User: The target is a ricin B lectin domain-containing protein from Orbiliaceae, possibly just one domain of it.

Target sequence: MSLGNGKYFILYETNGDVRQVSRGRVEDLSLGPKSIFVLHQGQKANSWTLENKSNGSVSLESALAPSGVYRDNTGPFAFPLPNLAVSLGWKLEKVNGSDNQQYIITTKDGSLAWTVSDKSGFNGDYVLLQPKDGSSKQVFTFVKDLNDYYENYFVSEASRNPEREGDRVPQSQFGYRRKGRGQRYCD

Starting minibinder: RSFEEELEEMYRLALEMAKNPGVSEAKKRYVRRSLRYELEKHRGRPFSGRMEELIAEIVEYLEQQ

Reply: Every structure and binding effect discussed here is a computational prediction rather than a measurement.

User: True or false: swapping the binder's Arg33 to Ile and Tyr37 to Asp would boost affinity.

Reply: False; predicted affinity drops sharply. Both sit in helix 2, where Arg33 only grazes the target but Tyr37 lies against its Asp28, Leu29 and Ser30. The variant finds no reliable pose. Trading that ring for a negative charge beside the target's Asp28 may be responsible.

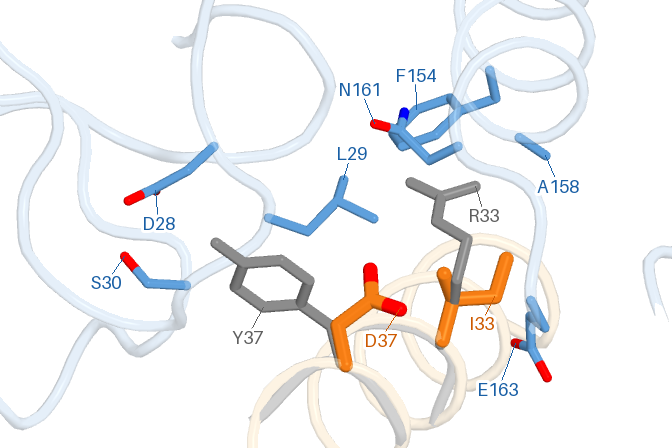
Arg33 to Ile and Tyr37 to Asp, overlaid on the earlier pose near target Asp28, Leu29 and Ser30, with old side chains gray, new ones orange and target residues blue. Only one of the repeated predictions is pictured each time, with dashes for its possible hydrogen bonds; a bond that most other predictions lack is treated as absent in the text.

User: How is the favourability of binding affected by Ala26 to Glu with Ser34 to Gly?

Reply: It goes up greatly in the prediction, making this the running best. Glu26 reaches the target's Leu64, which alanine hardly touched. Gly34 gives up serine's hydrogen bond to the target's Leu29 backbone, perhaps letting helix 2 settle differently. The binder shifts, its Tyr30 gains a hydrogen bond to target Arg23, and its Met10 and Leu35 lose some packing. Neither swap can be credited alone.

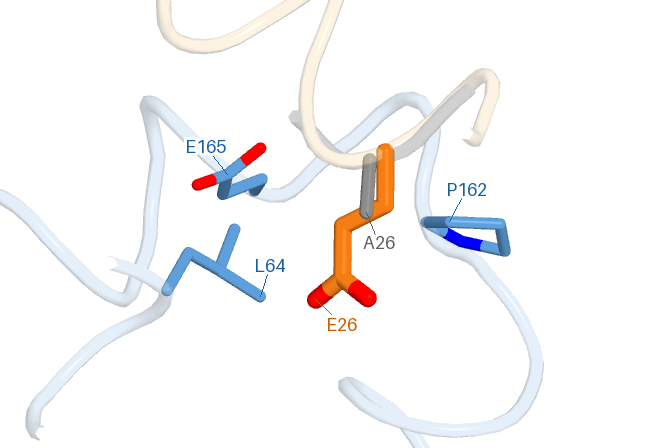
Ala26 to Glu near target Leu64.

User: Sort Lys28 to Arg, Gly34 to Arg and Tyr37 to Phe, together, into one bin: stronger, weaker or no change.

Reply: Much weaker, as modelled, with no dependable pose. The binder's Lys28 has no lasting contact to lose. Arginine at 34 may crowd the target's Leu29 and Leu31, while Phe37 removes the hydroxyl from a well-packed ring.

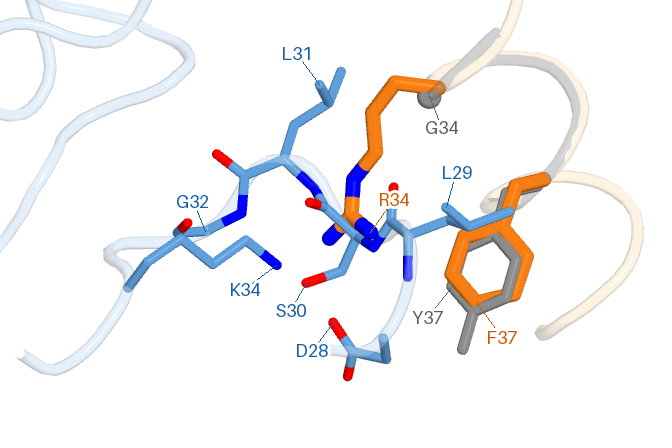
Tyr37 to Phe and Gly34 to Arg, overlaid near target Asp28 through Gly32.

User: Does Met10 to Val with Lys27 to Val retain, exceed or fall short of the running best's binding?

Reply: It is predicted to fall far short, and no convincing complex forms. Met10, in helix 1, rests on the target's Leu31 and Leu81, and Lys27 hydrogen-bonds to the backbone of target Leu64 and Pro80. Valine's side chain cannot make those bonds and may be too short at 10.

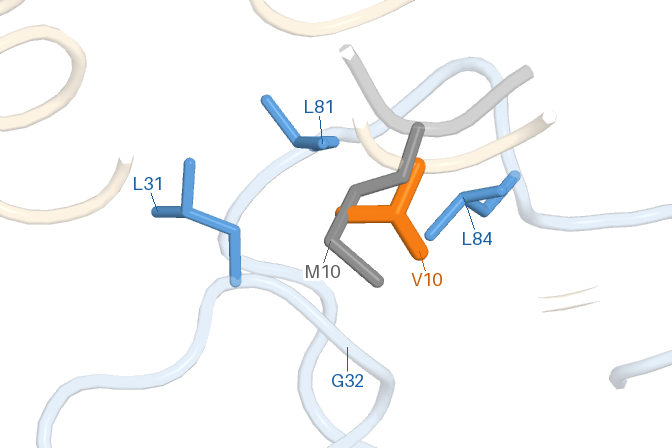
Met10 to Val among target Leu31, Leu81 and Leu84.

User: What are Glu6 to Lys, Ala14 to Ser and Lys27 to Arg likely to do to binding?

Reply: Diminish it greatly, the prediction says. The binder shifts, and position 6 loses its salt bridge to the target's Arg71, which could repel a lysine. Ser14 still meets target Leu81, but puts a polar group on a greasy surface. Arg27 keeps the bond to target Leu64, loses the one to Pro80 and pairs with Glu61, which doesn't rescue the variant.

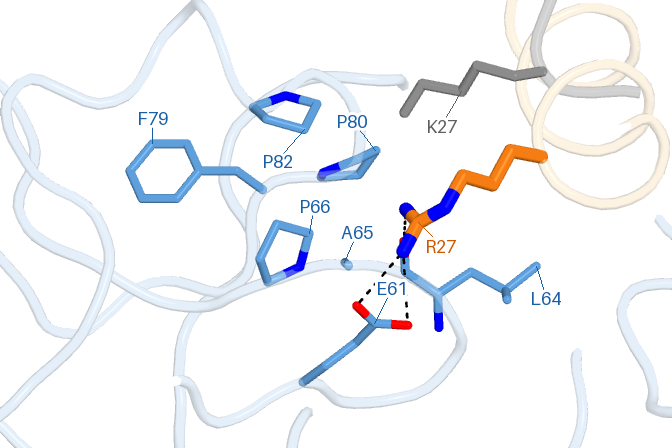
Lys27 to Arg near target Glu61, Leu64 and Pro80.

User: Does Leu13 to Val sacrifice binding strength?

Reply: No, predicted strength is roughly preserved. Leucine lies on the target's Asn83 and Leu84, and valine on Asn83 and Leu81, while the binder's Met10 lets go of Leu81. One hydrophobic contact seems to substitute for another. The running best keeps Leu13.

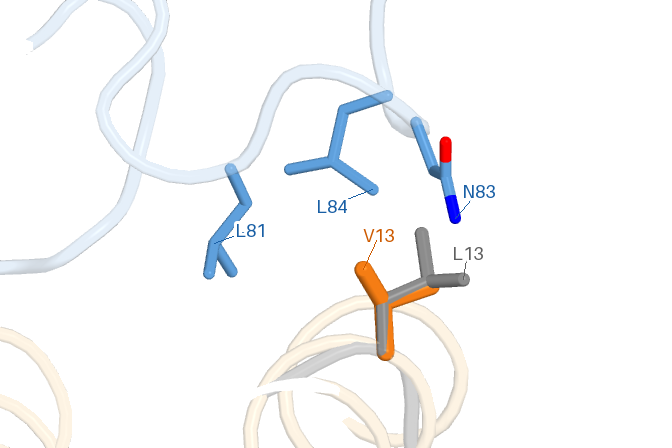
Leu13 to Val beside target Leu81, Asn83 and Leu84.

User: True or false: Ala14 to Leu with Gly34 to His would boost affinity.

Reply: False; computed affinity plunges, and the binder has no credible pose. Ala14 already touches the target's Leu81, and Gly34 faces its Leu29 and Leu31. Either site may lack room for a larger side chain.

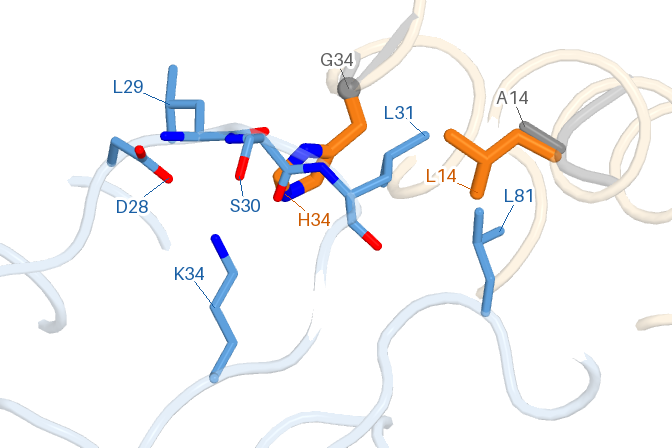
Gly34 to His and Ala14 to Leu, overlaid near target Leu29, Leu31 and Leu81.

User: How does Leu35 to Asn affect the favourability of binding?

Reply: It goes down steeply in the model, leaving no trustworthy pose. Leu35 only brushes the target's Leu31, so contacts explain little. Asparagine is polar and a poor helix former, and might unsettle helix 2.

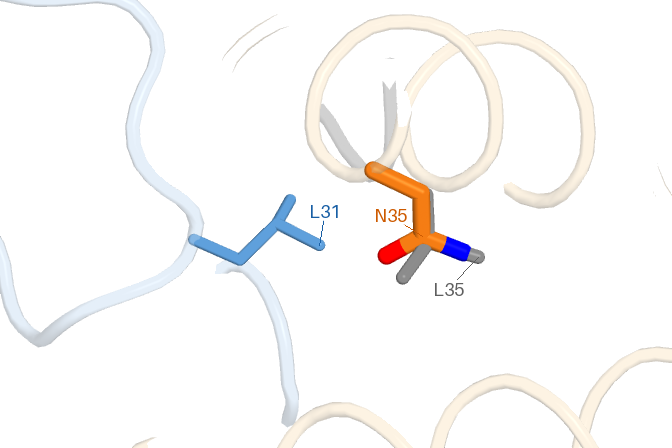
Leu35 to Asn, overlaid beside target Leu31.

User: Which bin takes Met10 to Ile with Ala14 to Thr: stronger, weaker or no change?

Reply: Much weaker, by prediction. The binder shifts, Ile10 keeps the target's Leu81 but loses Leu31, and position 14 moves from Leu81 to Leu31. Both new side chains branch close to the backbone, a turn apart, and this variant cannot separate their effects.

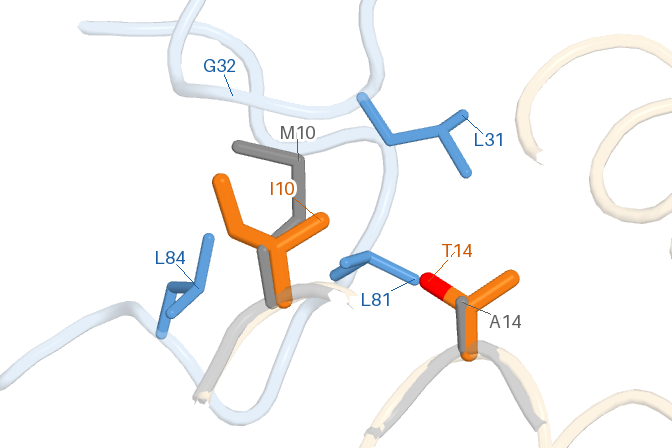
Met10 to Ile and Ala14 to Thr near target Leu31, Leu81 and Leu84.

User: Does Glu6 to Ser with Leu35 to Ala retain, exceed or fall short of the running best's binding?

Reply: It about retains it, as computed, and neither swap is kept. The salt bridge to the target's Arg71 goes, while the binder's Arg1 settles against Arg71 and its Tyr30 against Leu64. Ala35 grazes target Leu31 as leucine did. The bridge thus looks dispensable, and asparagine's trouble at 35 was probably not its smaller size.

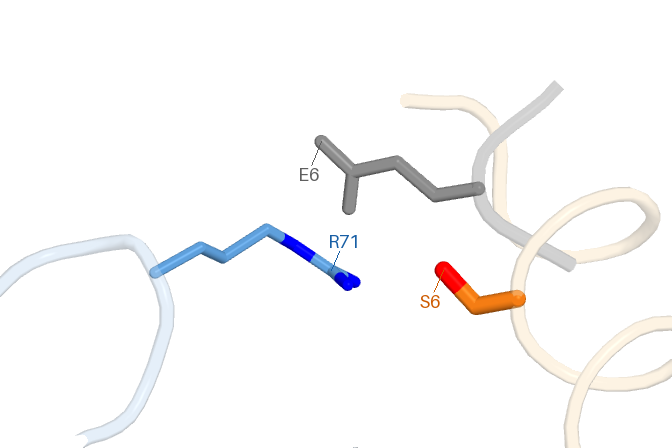
Glu6 to Ser beside target Arg71.

User: What are Glu9 to Asp, Glu26 to Ser and Glu38 to Asn likely to do?

Reply: Weaken predicted binding considerably. Asp9 loses the target's Leu84, Ser26 scarcely reaches its Leu64, and Asn38 gives up both packing on Ser30 and a hydrogen bond to the Leu31 backbone. All three are shorter than glutamate, suggesting that reach matters at one or more of these sites.

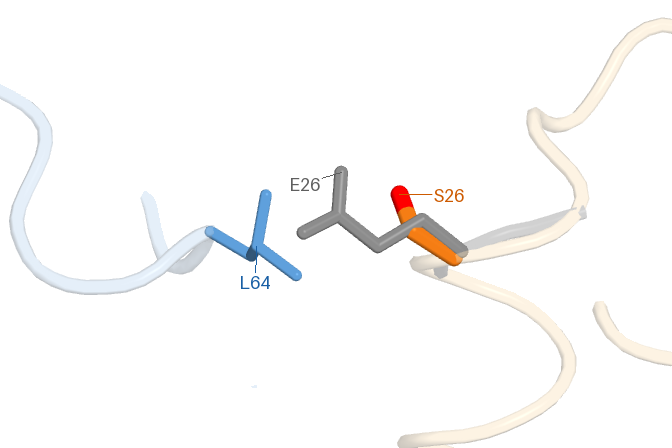
Glu26 to Ser beside target Leu64.

User: Does Arg33 to Asp sacrifice binding strength?

Reply: Yes, predicted strength clearly falls. Arginine only skims the target's Leu29 and aspartate makes no lasting contact, which hardly accounts for the loss. The reversed charge or aspartate's weak helix preference could contribute.

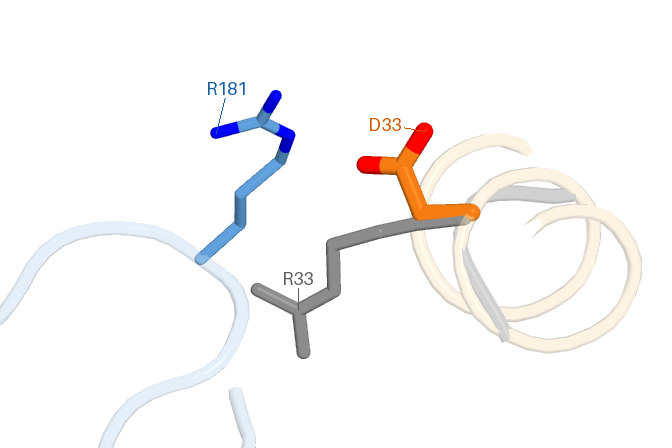
Arg33 to Asp with target Arg181.

User: True or false: Met10 to Ile alone would boost affinity.

Reply: True, predicted affinity goes up, and this becomes the running best. The binder shifts, and position 10 exchanges the target's Leu31 for Leu84 while keeping Leu81. Stiffer isoleucine may fit this leucine patch more snugly. That also implicates Thr14, at least alongside Ile10, in the earlier pair's loss.

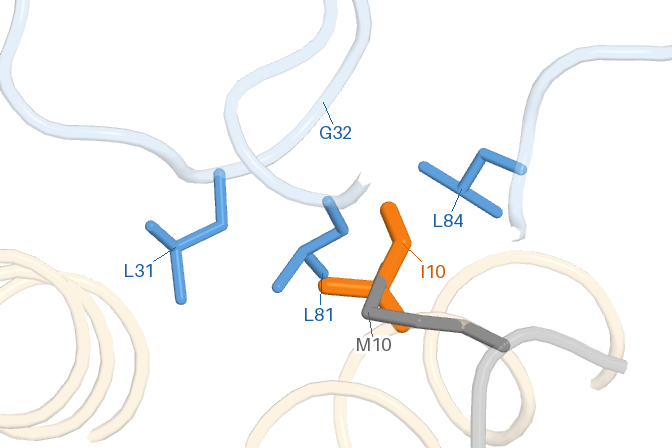
Met10 to Ile among target Leu31, Leu81 and Leu84.

User: How is favourability affected by Tyr37 to Arg with Glu38 to Asp?

Reply: It goes far down in the prediction. Arg37 keeps only Leu29 of tyrosine's three target partners and approaches the like-charged Arg168. The shorter Asp38 loses the hydrogen bond to the target's Leu31 backbone. The binder shifts and gains some packing elsewhere, but its Ile10 comes off target Leu81 and Leu84.

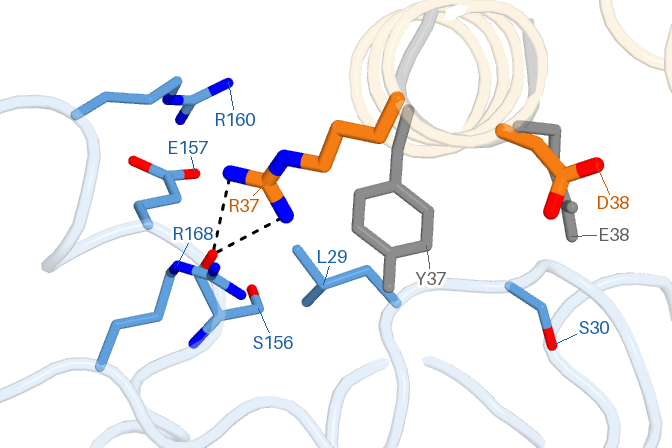
Tyr37 to Arg and Glu38 to Asp near target Leu29, Ser30 and Arg168.

User: Sort Glu6 to Arg: stronger, weaker or no change.

Reply: Weaker, as modelled. The salt bridge with the target's Arg71 disappears, Arg6 finds no steady partner, and the binder shifts. Since the serine variant tolerated losing that bridge, positive charge near Arg71 is the likelier problem.

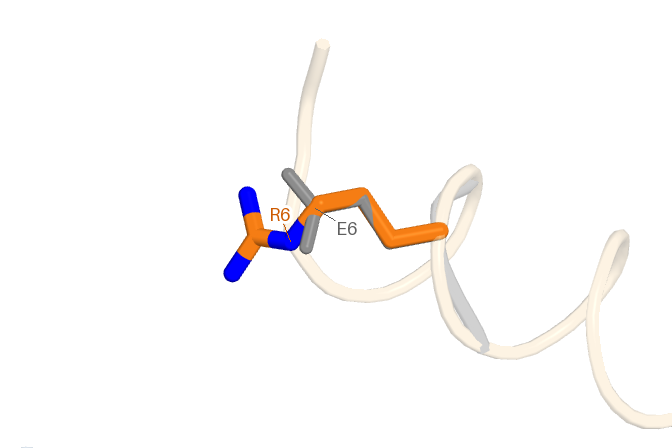
Glu6 to Arg, with no target residue close enough to draw.

User: Does combining Arg1 to Met, Glu6 to Tyr and Ala14 to Gly retain, exceed or fall short of the running best's binding?

Reply: It exceeds it in the prediction and becomes the running best. Met1, in the opening loop, replaces a like charge near the target's Arg71 with packing against it. Tyr6 trades the salt bridge for contact with target Pro33, a good partner for an aromatic ring. Gly14 barely meets target Leu81, and as the binder shifts, its Leu35 regains target Leu31. No single swap can claim the gain.

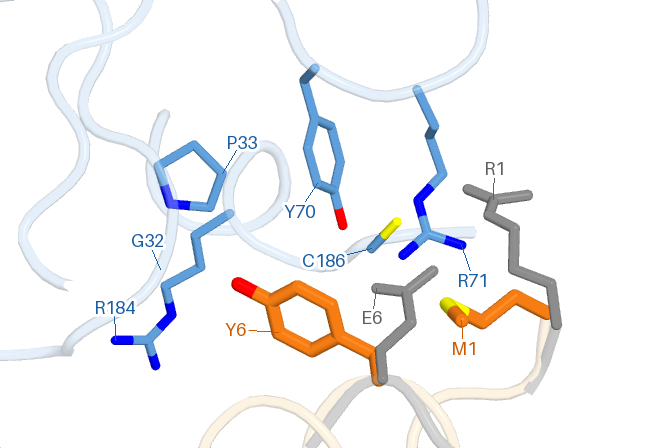
Glu6 to Tyr and Arg1 to Met near target Pro33 and Arg71.

User: Which design is best overall?

Reply: That one, which is predicted to bind far better than the start, with a confidently modelled interface. It carries Arg1 to Met, Glu6 to Tyr, Met10 to Ile, Ala14 to Gly, Ala26 to Glu and Ser34 to Gly.

Final sequence: MSFEEYLEEIYRLGLEMAKNPGVSEEKKRYVRRGLRYELEKHRGRPFSGRMEELIAEIVEYLEQQ

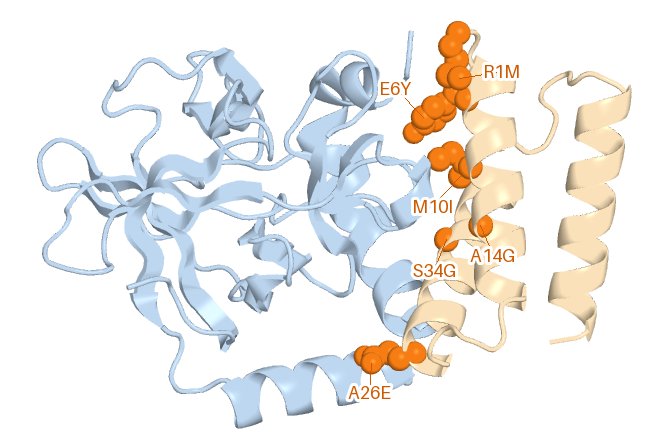
The final complex, with the target pale blue, the binder pale orange and side chains that differ from the start as orange spheres.

User: What does this target want from a binder?

Reply: The predictions favor hydrophobic side chains along helix 1, with Ile10, Leu13 or Val13, and Met17 covering the target's Leu31 and its Leu81 to Leu84 stretch. Near the target's Arg71 and Pro33, they favor uncharged Met1 and Tyr6, with Glu9 supplying a salt bridge to Arg71.

On helix 2, the best design has Glu26 and Lys27 reaching the target's Leu64, Lys27 and Tyr30 meeting Pro80, and Tyr37, Glu38 and Lys41 holding the loop from Asp28 to Leu31. Binder positions 14 and 34 appear to need very small residues.

The predictions argue against Arg6, Asp33 and Asn35, each tested alone. On less direct evidence from combined swaps, they also disfavor Lys6, bulk at 14 or 34, replacing Lys27 or Tyr37, and shortening the glutamates at 9, 26 and 38.